# Side-chain replacements in a nanobody designed against a DUF4198 domain-containing protein

Target, a DUF4198 domain-containing protein from Gammaproteobacteria: MTVKNLAACALALLTVGVSLQAQAHRAWMLPSATVLSGDEAWVTVDGAISNSVFYFEHHPLRLDQLEVRSPSGKSVEAQNQAQGMYRSVFDVELVEDGTYTLEIHNNGVFARYKLDGETKRWRGTFDEIDEIPDGVDDLSMSETDRRIQVFVTKGAPTPGTFKVRGEGLEMQPITHPNDLFAGEAAQFRFLLDGKAAAGLEVTVIRDGIRYRDQVNEQVLKTNEDGVVEILWDEPGMYWLEAESELDSKKLEDASRHVGYSATLEVLPL

Starting nanobody (VHH), numbered sequentially along the chain: EVQLVESGGGLVQAGGSLRLSCVASGIIFSLAFMAWYRQPPGNERDWVATISRRRSYYADSVKGRFTVSRDNAKNTLYLQMNSLEPEDTATYYCWDNAYPIWGQGTLVTVSS

Here is the predicted structure of the unmutated complex.
Amino acid sequence: MTVKNLAACALALLTVGVSLQAQAHRAWMLPSATVLSGDEAWVTVDGAISNSVFYFEHHPLRLDQLEVRSPSGKSVEAQNQAQGMYRSVFDVELVEDGTYTLEIHNNGVFARYKLDGETKRWRGTFDEIDEIPDGVDDLSMSETDRRIQVFVTKGAPTPGTFKVRGEGLEMQPITHPNDLFAGEAAQFRFLLDGKAAAGLEVTVIRDGIRYRDQVNEQVLKTNEDGVVEILWDEPGMYWLEAESELDSKKLEDASRHVGYSATLEVLPL
Amino acid sequence: EVQLVESGGGLVQAGGSLRLSCVASGIIFSLAFMAWYRQPPGNERDWVATISRRRSYYADSVKGRFTVSRDNAKNTLYLQMNSLEPEDTATYYCWDNAYPIWGQGTLVTVSS
């Protein structure tokens, strides 16, 4: 399974990237609340893929790689998972006080080739690459690594849930993601494969896109230490995304697309 | 080079007070979300307090007795511990999340 043409990989990247963005633009999880108090605490989470962030339009978010990490760093099982036409849903019981990370981390492979004069698109896992027929024309391949996160807190925000994995794009909060307020700046440190991600473009979009003339996105860049500073003008739910493109280390003559996204709630002062 | 150094621990009688310090170097201290943890002998580390730029938060077991504060000019995080109880005996650690890094710890022993 050797990709022999870097120009074809670049075209497949653009096509695969556009196909991912065009068919499944923005992947997100939206919790029923980000900060809760009291003895009984549950969050319900919607997961979806849509063009308009936080609106159910295109696809449910697959939950097979969902991980919930407790304030003490332990795994928590999500409950009542269901998948509809335009969203997935699950519940999390917040037994421990503190901050939880809800994360979906996916890796995948995309390929484009010609077989019998027809252009074919294939997607799968690394283990499934053998499904691509031998001897196809114009084979180009790329891999993706995407991490989607949301954070919820019962009681006070705590840092024990945050973990560096060393793979793909990751965000390490300098400002706690459940301690965000309109009129205050927040700082987040981005890592790419465990190292500071300098010069990374970070896009931030507030909820309510359908009722505005413009998306009103902020586009920012990380500094030399991988740090971006974000000032929130208004309270609400925000979607944050960062992306980068690398050469694949696993697939010859292929690109690697890395992505990070998070849902963040900014509270009023 | 990022480093956190705790100090101020020691032996104190129940009902007494101690003030712990954590000096940070190599980080952007003024906006950092930082925390105090403690590890009682033979137990896991427990969260004690969190401080952001403008807010502080406390575990129920220490609320009203402990106060976290910061001096941005000195890159120093403080924990004022009052009305100490034998159950407060632990090694106290400060933590910065962004790198992430623990300090070395400072031992507090509260005698009955």

All structures and outcomes below were predicted computationally, and none was tested experimentally.

## R55W and Y99D

In simulations of the complex, the R55W/Y99D variant was predicted to bind less favorably than the running best, here the starting nanobody. In CDR2, R55 had formed salt bridges with target D179 and E184 while packing on F181; the uncharged tryptophan kept only the packing. In CDR3, Y99 had rested on target R189, whereas aspartate merely grazed Q172. Losing charge pairing at an acidic patch was a plausible cost, although the replacements were not tested separately.

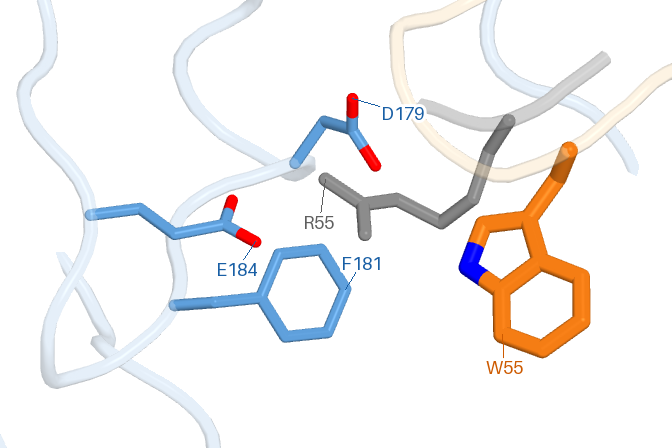
R55W near target D179, F181 and E184, with the old side chain in gray, the new one in orange and target residues in blue. Only one of the repeated predictions is pictured each time, with dashes for its possible hydrogen bonds; the text follows the consensus of the predictions, so the two can differ.

## L31D, A32S, S52L and R53G

Carrying L31D, A32S, S52L and R53G, the binder was predicted to engage the target less readily. Aspartate gave up the packing of CDR1 residue L31 on target Q187. In CDR2, leucine traded the S52 hydrogen bond to target D179 for packing on P157, H176 and D179, placing a nonpolar group against a carboxylate. Binder positions 32 and 53 made little contact before or after. CDR3 also lost contacts with target F162, Q172 and I174.

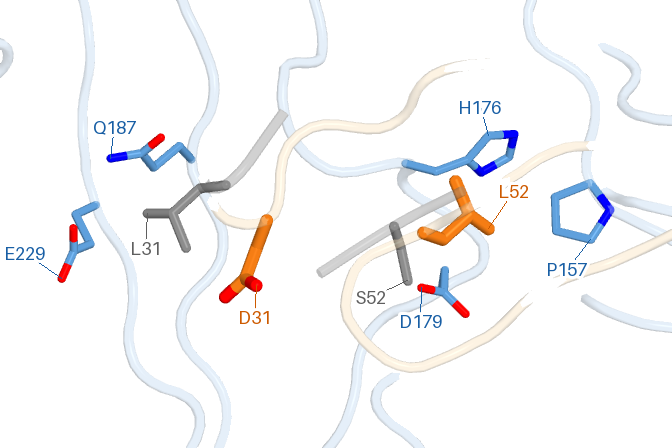
S52L and L31D, shown with target P157, H176, D179, Q187 and E229.

## I28T, F29Y, A32S and R53A

With I28T, F29Y, A32S and R53A, the modelled complex seemed more tightly bound, and this variant became the running best. F29 in CDR1 had lacked a stable contact, but tyrosine packed on target I174 and V227. The other replaced positions remained marginal to the interface. Binder L31 gained a backbone hydrogen bond to target T175 and packing on A185 and A186, while A35, N97 and Y99 lost contacts. A better-seated CDR1 may have been responsible, but no single replacement could be credited.

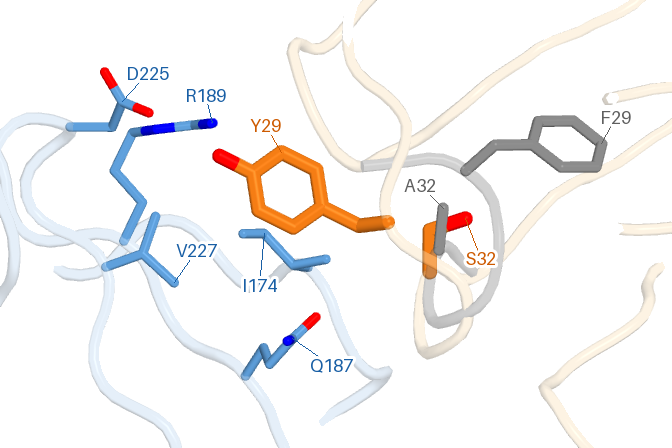
F29Y and A32S, shown with target I174, Q187, R189, D225 and V227.

## A35D and R54K

As a result of A35D and R54K, predicted affinity decreased sharply. In CDR2, lysine preserved the R54 salt bridge to target E184 and added packing on F181. A35 in CDR1 had lain at the edge of target P159, and aspartate found no lasting partner there. The pose shifted, bringing binder T28 to target D225 and removing the recently gained L31 contacts. Because the salt bridge survived, a charge beside the nonpolar proline was the likelier cause.

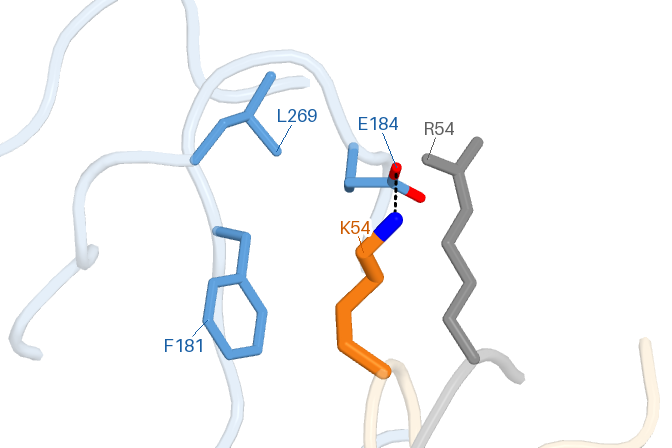
R54K, shown with target F181, E184 and L269.

## Y29D and F33Y

The computed binding call for Y29D with F33Y was a large loss. Aspartate at binder position 29 only brushed target I174 and Q187, giving up the ring's packing on I174 and V227. F33 in CDR1 had packed on target P157, T158, P159 and H176 and made a main-chain hydrogen bond with I174. Tyrosine packed on P159, T175 and H176 but lacked that bond, suggesting that its hydroxyl disturbed a close fit. Either replacement could have contributed.

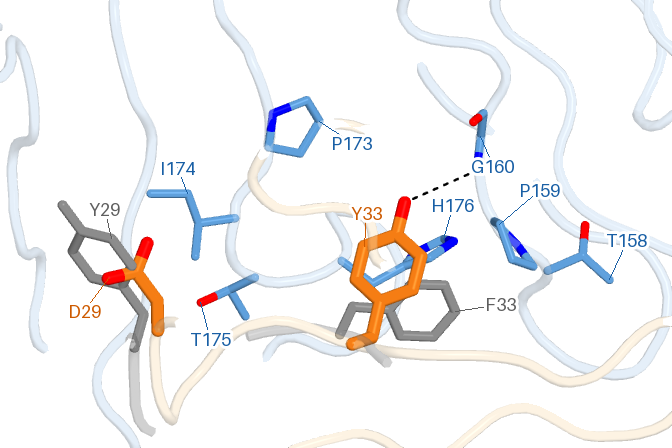
F33Y and Y29D, shown with target T158, P159, G160, P173, I174, T175 and H176.

## S30P and P100A

For S30P with P100A, the model expected binding to rise, and the pair was carried into the running best. Neither new residue held a contact with the target, and P100 in CDR3 had only skimmed target Q172. Elsewhere, binder F33 gained packing on target P173 and T175, A35 returned to P159, and L31 lost its contacts with T175, A185 and A186. The effect was probably indirect, since adding or removing proline alters the shapes a loop can adopt.

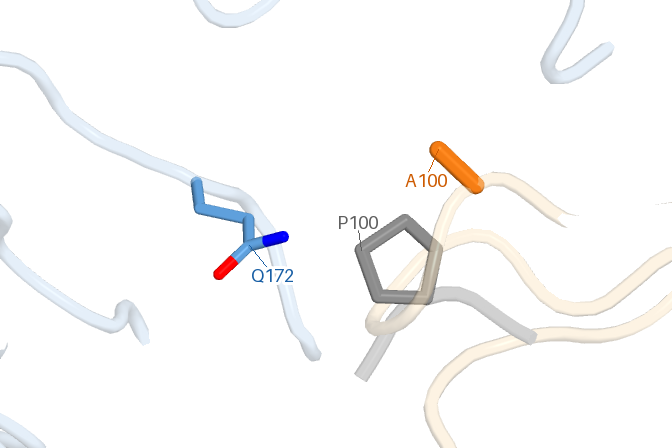
P100A, shown with target Q172.

## Y29F and S52G

In simulations, the Y29F/S52G variant was predicted to bind more favorably than the running best, which it then replaced. By this stage binder Y29 packed on target R189 and hydrogen-bonded to it; the restored phenylalanine packed on R189 and D225 without that bond. Glycine removed the S52 hydrogen bond to target D179 and made no contact of its own. These hydrogen bonds thus appeared dispensable, but the contacts did not readily explain the gain.

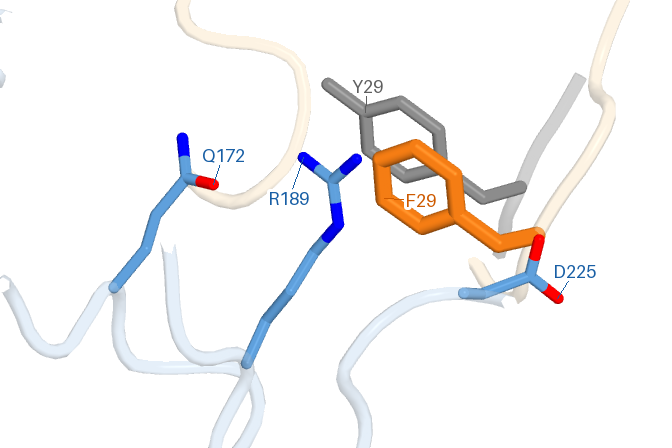
Y29F, shown with target Q172, R189 and D225.

## F33W and R55K

Bearing F33W and R55K, the binder was predicted to bind far less readily. F33 had packed on target P159, F162, P173, T175 and H176. The larger tryptophan lay on P157, T158, P159 and H176 instead and lacked the main-chain bond with I174. Despite its positive charge, K55 retained none of the R55 contacts with target D179, E184 and F181. Arginine's longer reach and broad guanidinium group may have mattered, although the altered fit at binder position 33 confounded the comparison.

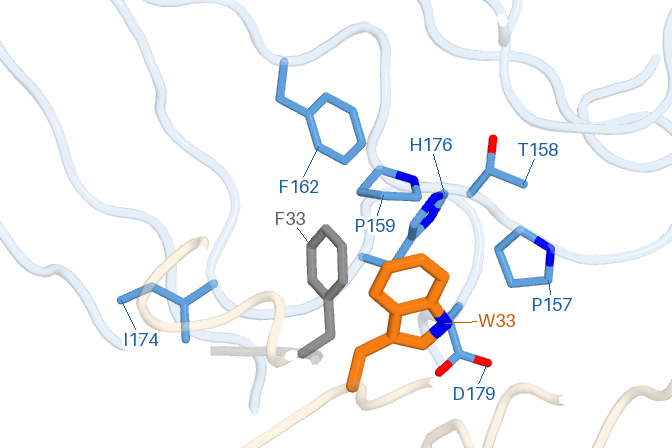
F33W, shown with target P157, T158, P159, F162, I174, H176 and D179.

## P30S and F33W

With P30S and F33W, the predicted complex seemed much more loosely bound. Binder position 30 stayed clear of the target. Tryptophan kept the main-chain bond with target I174 this time, but again lost F162, P173 and T175, and binder F29 came away from target R189. A large loss with R55 intact suggested that the indole fitted this site poorly, though removing the proline may have added to it.

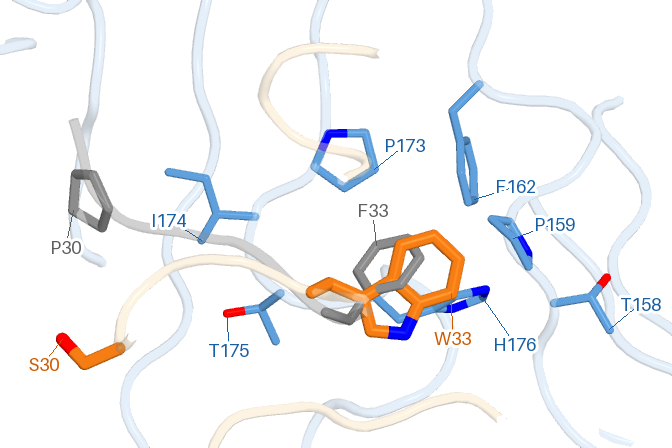
F33W and P30S, shown with target T158, P159, F162, P173, I174, T175 and H176.

## T50V and R55P

Following T50V and R55P, computed affinity decreased steeply. Valine resembles threonine in shape but has no hydroxyl, and the hydrogen bond from CDR2 residue T50 to the backbone of target P157 disappeared. Proline abolished the R55 salt bridges to target D179 and E184 and the packing on F181, and may also have distorted the loop. Binder F33 lost its packing on target P173 and T175.

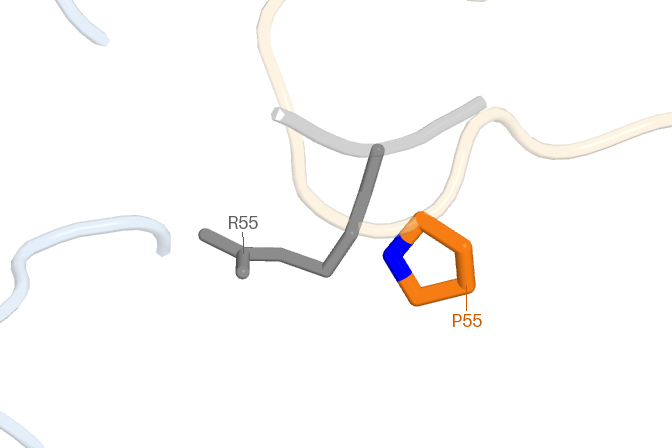
R55P, with the old binder superimposed on the new pose and no target residue near enough to be drawn.

## L31N and N97R

The model's call for L31N with N97R was a large loss in binding. L31 had only grazed target I174, whereas N97 in CDR3 had packed on target F162 and hydrogen-bonded to the backbone of P173. The variant could not be placed reliably on the target, so its contacts were uninformative. A long, charged arginine may not have fitted where the compact amide had sat, but this remained conjecture.

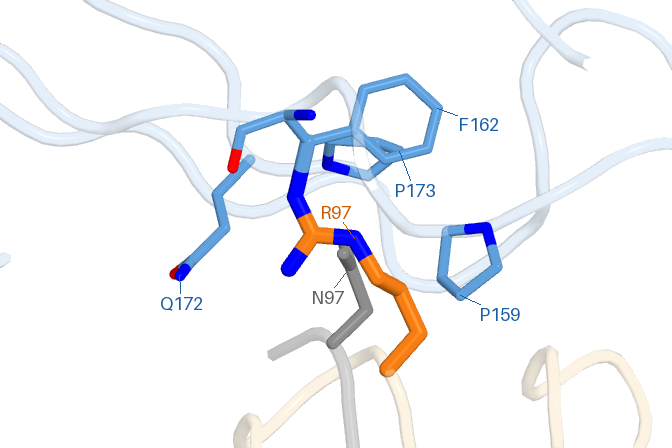
N97R, shown with target P159, F162, Q172 and P173.

## P30G and Y57F

For P30G with Y57F, binding was expected to hold roughly level, and the running best was retained. In CDR2, phenylalanine preserved the packing of Y57 on target A156, P157 and D179 while dropping its hydrogen bond to D179, implying that the ring mattered more than the hydroxyl. Glycine, like proline, made no stable contact. Binder F29 lost its packing, but F33 gained packing on target I174 and A98 a backbone hydrogen bond to R189, so some compensation was possible.

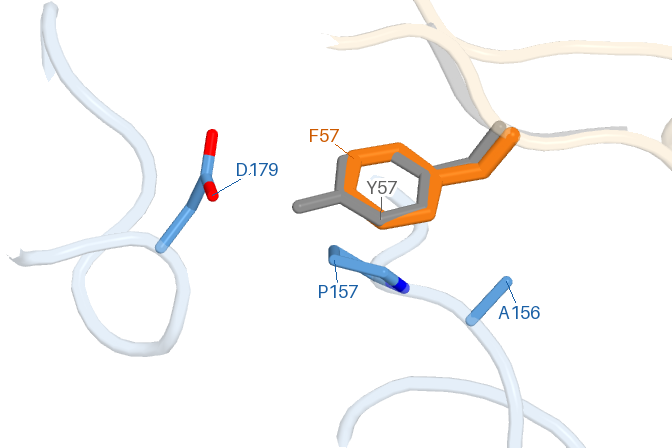
Y57F, shown with target A156, P157 and D179.

## P30S and G52L

In simulations, the P30S/G52L variant was predicted to bind less favorably than the running best. Serine made only glancing contact with target I174. Leucine packed on target H176 and D179, which glycine had left untouched, but binder F33 lost its main-chain bond with I174 and its packing on T175, and Y57 no longer packed on D179. Together with the earlier variant containing S52L, this suggested that bulk at binder position 52 displaced more useful contacts, although leucine was never tested alone.

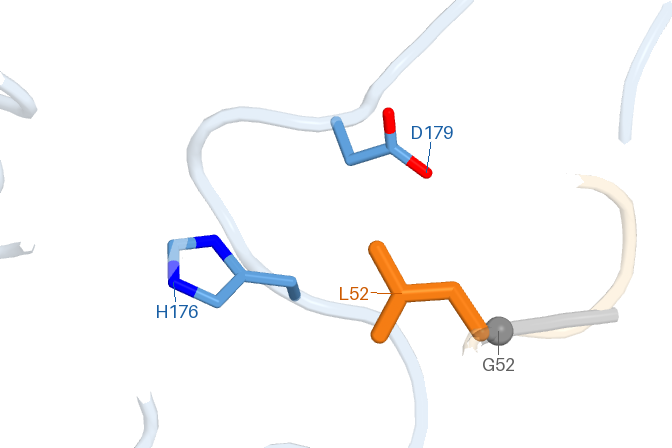
G52L, shown with target H176 and D179.

## P30V, T50F, Y57H and A100D

Given P30V, T50F, Y57H and A100D, the binder was predicted to engage the target much less readily. F50 packed on target P157 but could not hydrogen-bond to its backbone as threonine had. The smaller H57 ring stayed on target A156 and P157 but lost all contact with D179. V30 and D100 remained peripheral. Weaker CDR2 anchoring was a reasonable explanation, consistent with the variant containing T50V.

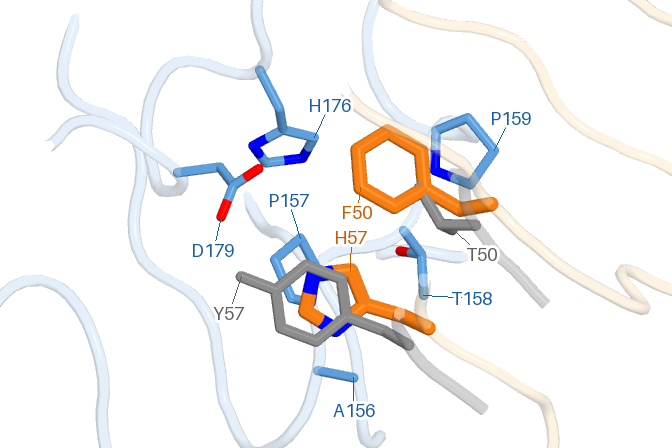
Y57H and T50F, shown with target A156, P157, T158, P159, H176 and D179.

## Y57I and N97W

With Y57I and N97W, the modelled complex seemed far more loosely bound. The branched isoleucine only brushed target G155 and P157, losing the aromatic packing and the hydrogen bond to D179. W97 kept the bond to the target P173 backbone but exchanged F162 for packing on T99, G160, P173, H176 and P177. The pose shifted, taking binder F33 off target P159 and F29 off R189 and D225. The new tryptophan contacts therefore appeared to come at the expense of the established fit.

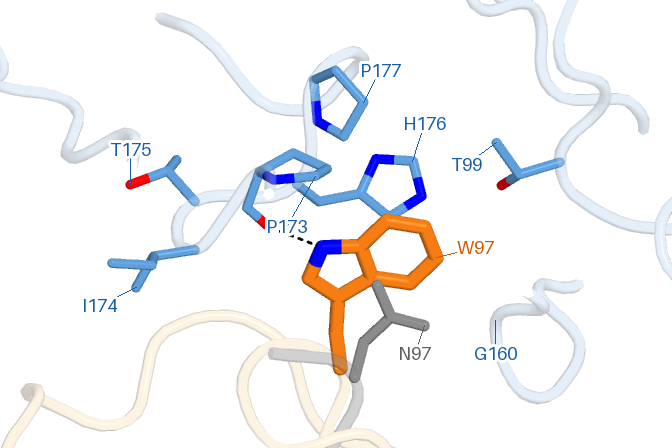
N97W, with the old binder superimposed on the new pose, shown with target T99, G160, P173, I174, T175, H176 and P177.

## Final design and target preferences

The best design overall came from the Y29F/S52G trial. It differed from the start by I28T, S30P, A32S, S52G, R53A and P100A, with position 29 back at phenylalanine. Its interface was modelled with confidence, and its predicted binding was far better than that of the starting nanobody.

Final sequence: EVQLVESGGGLVQAGGSLRLSCVASGITFPLSFMAWYRQPPGNERDWVATIGARRSYYADSVKGRFTVSRDNAKNTLYLQMNSLEPEDTATYYCWDNAYAIWGQGTLVTVSS

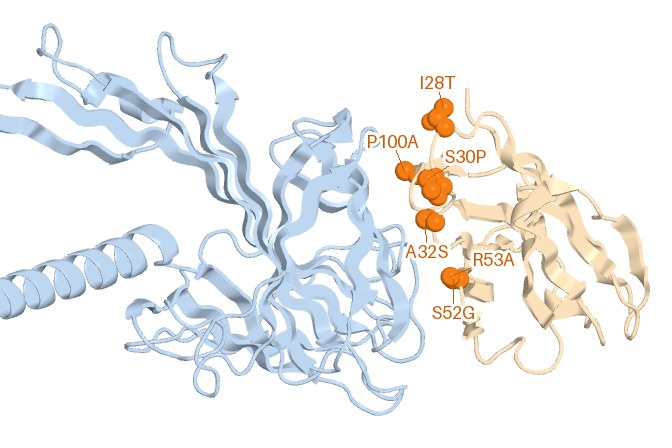
The whole final complex, with the target in pale blue, the binder in pale orange and side chains that differ from the start as orange spheres.

Because replacements were always made in combination, the preferences at individual positions were inferences. The predictions favored phenylalanine at binder position 33, packed against target P159, F162, P173, T175 and H176 with a main-chain bond to I174. Binder A35, Y37 and W95 also packed on target P159, and W47 covered A156 and T158. Small polar side chains, binder T50 and N97, suited the backbone of target P157 and P173, respectively.

At the acidic patch of target D179 and E184, the predictions favored arginine at binder position 55, supported by R54. They also favored a six-membered aromatic ring at binder position 57 over target A156 and P157, with its hydroxyl apparently optional, and an aromatic residue at position 29 near target R189 and D225.

The improving trials mostly changed peripheral residues and left this core intact. Predicted binding fell in variants that enlarged binder positions 33, 52 or 97, placed aspartate at 29 or 35, removed the hydroxyl at 50, put histidine or isoleucine at 57, or replaced R55, even with lysine.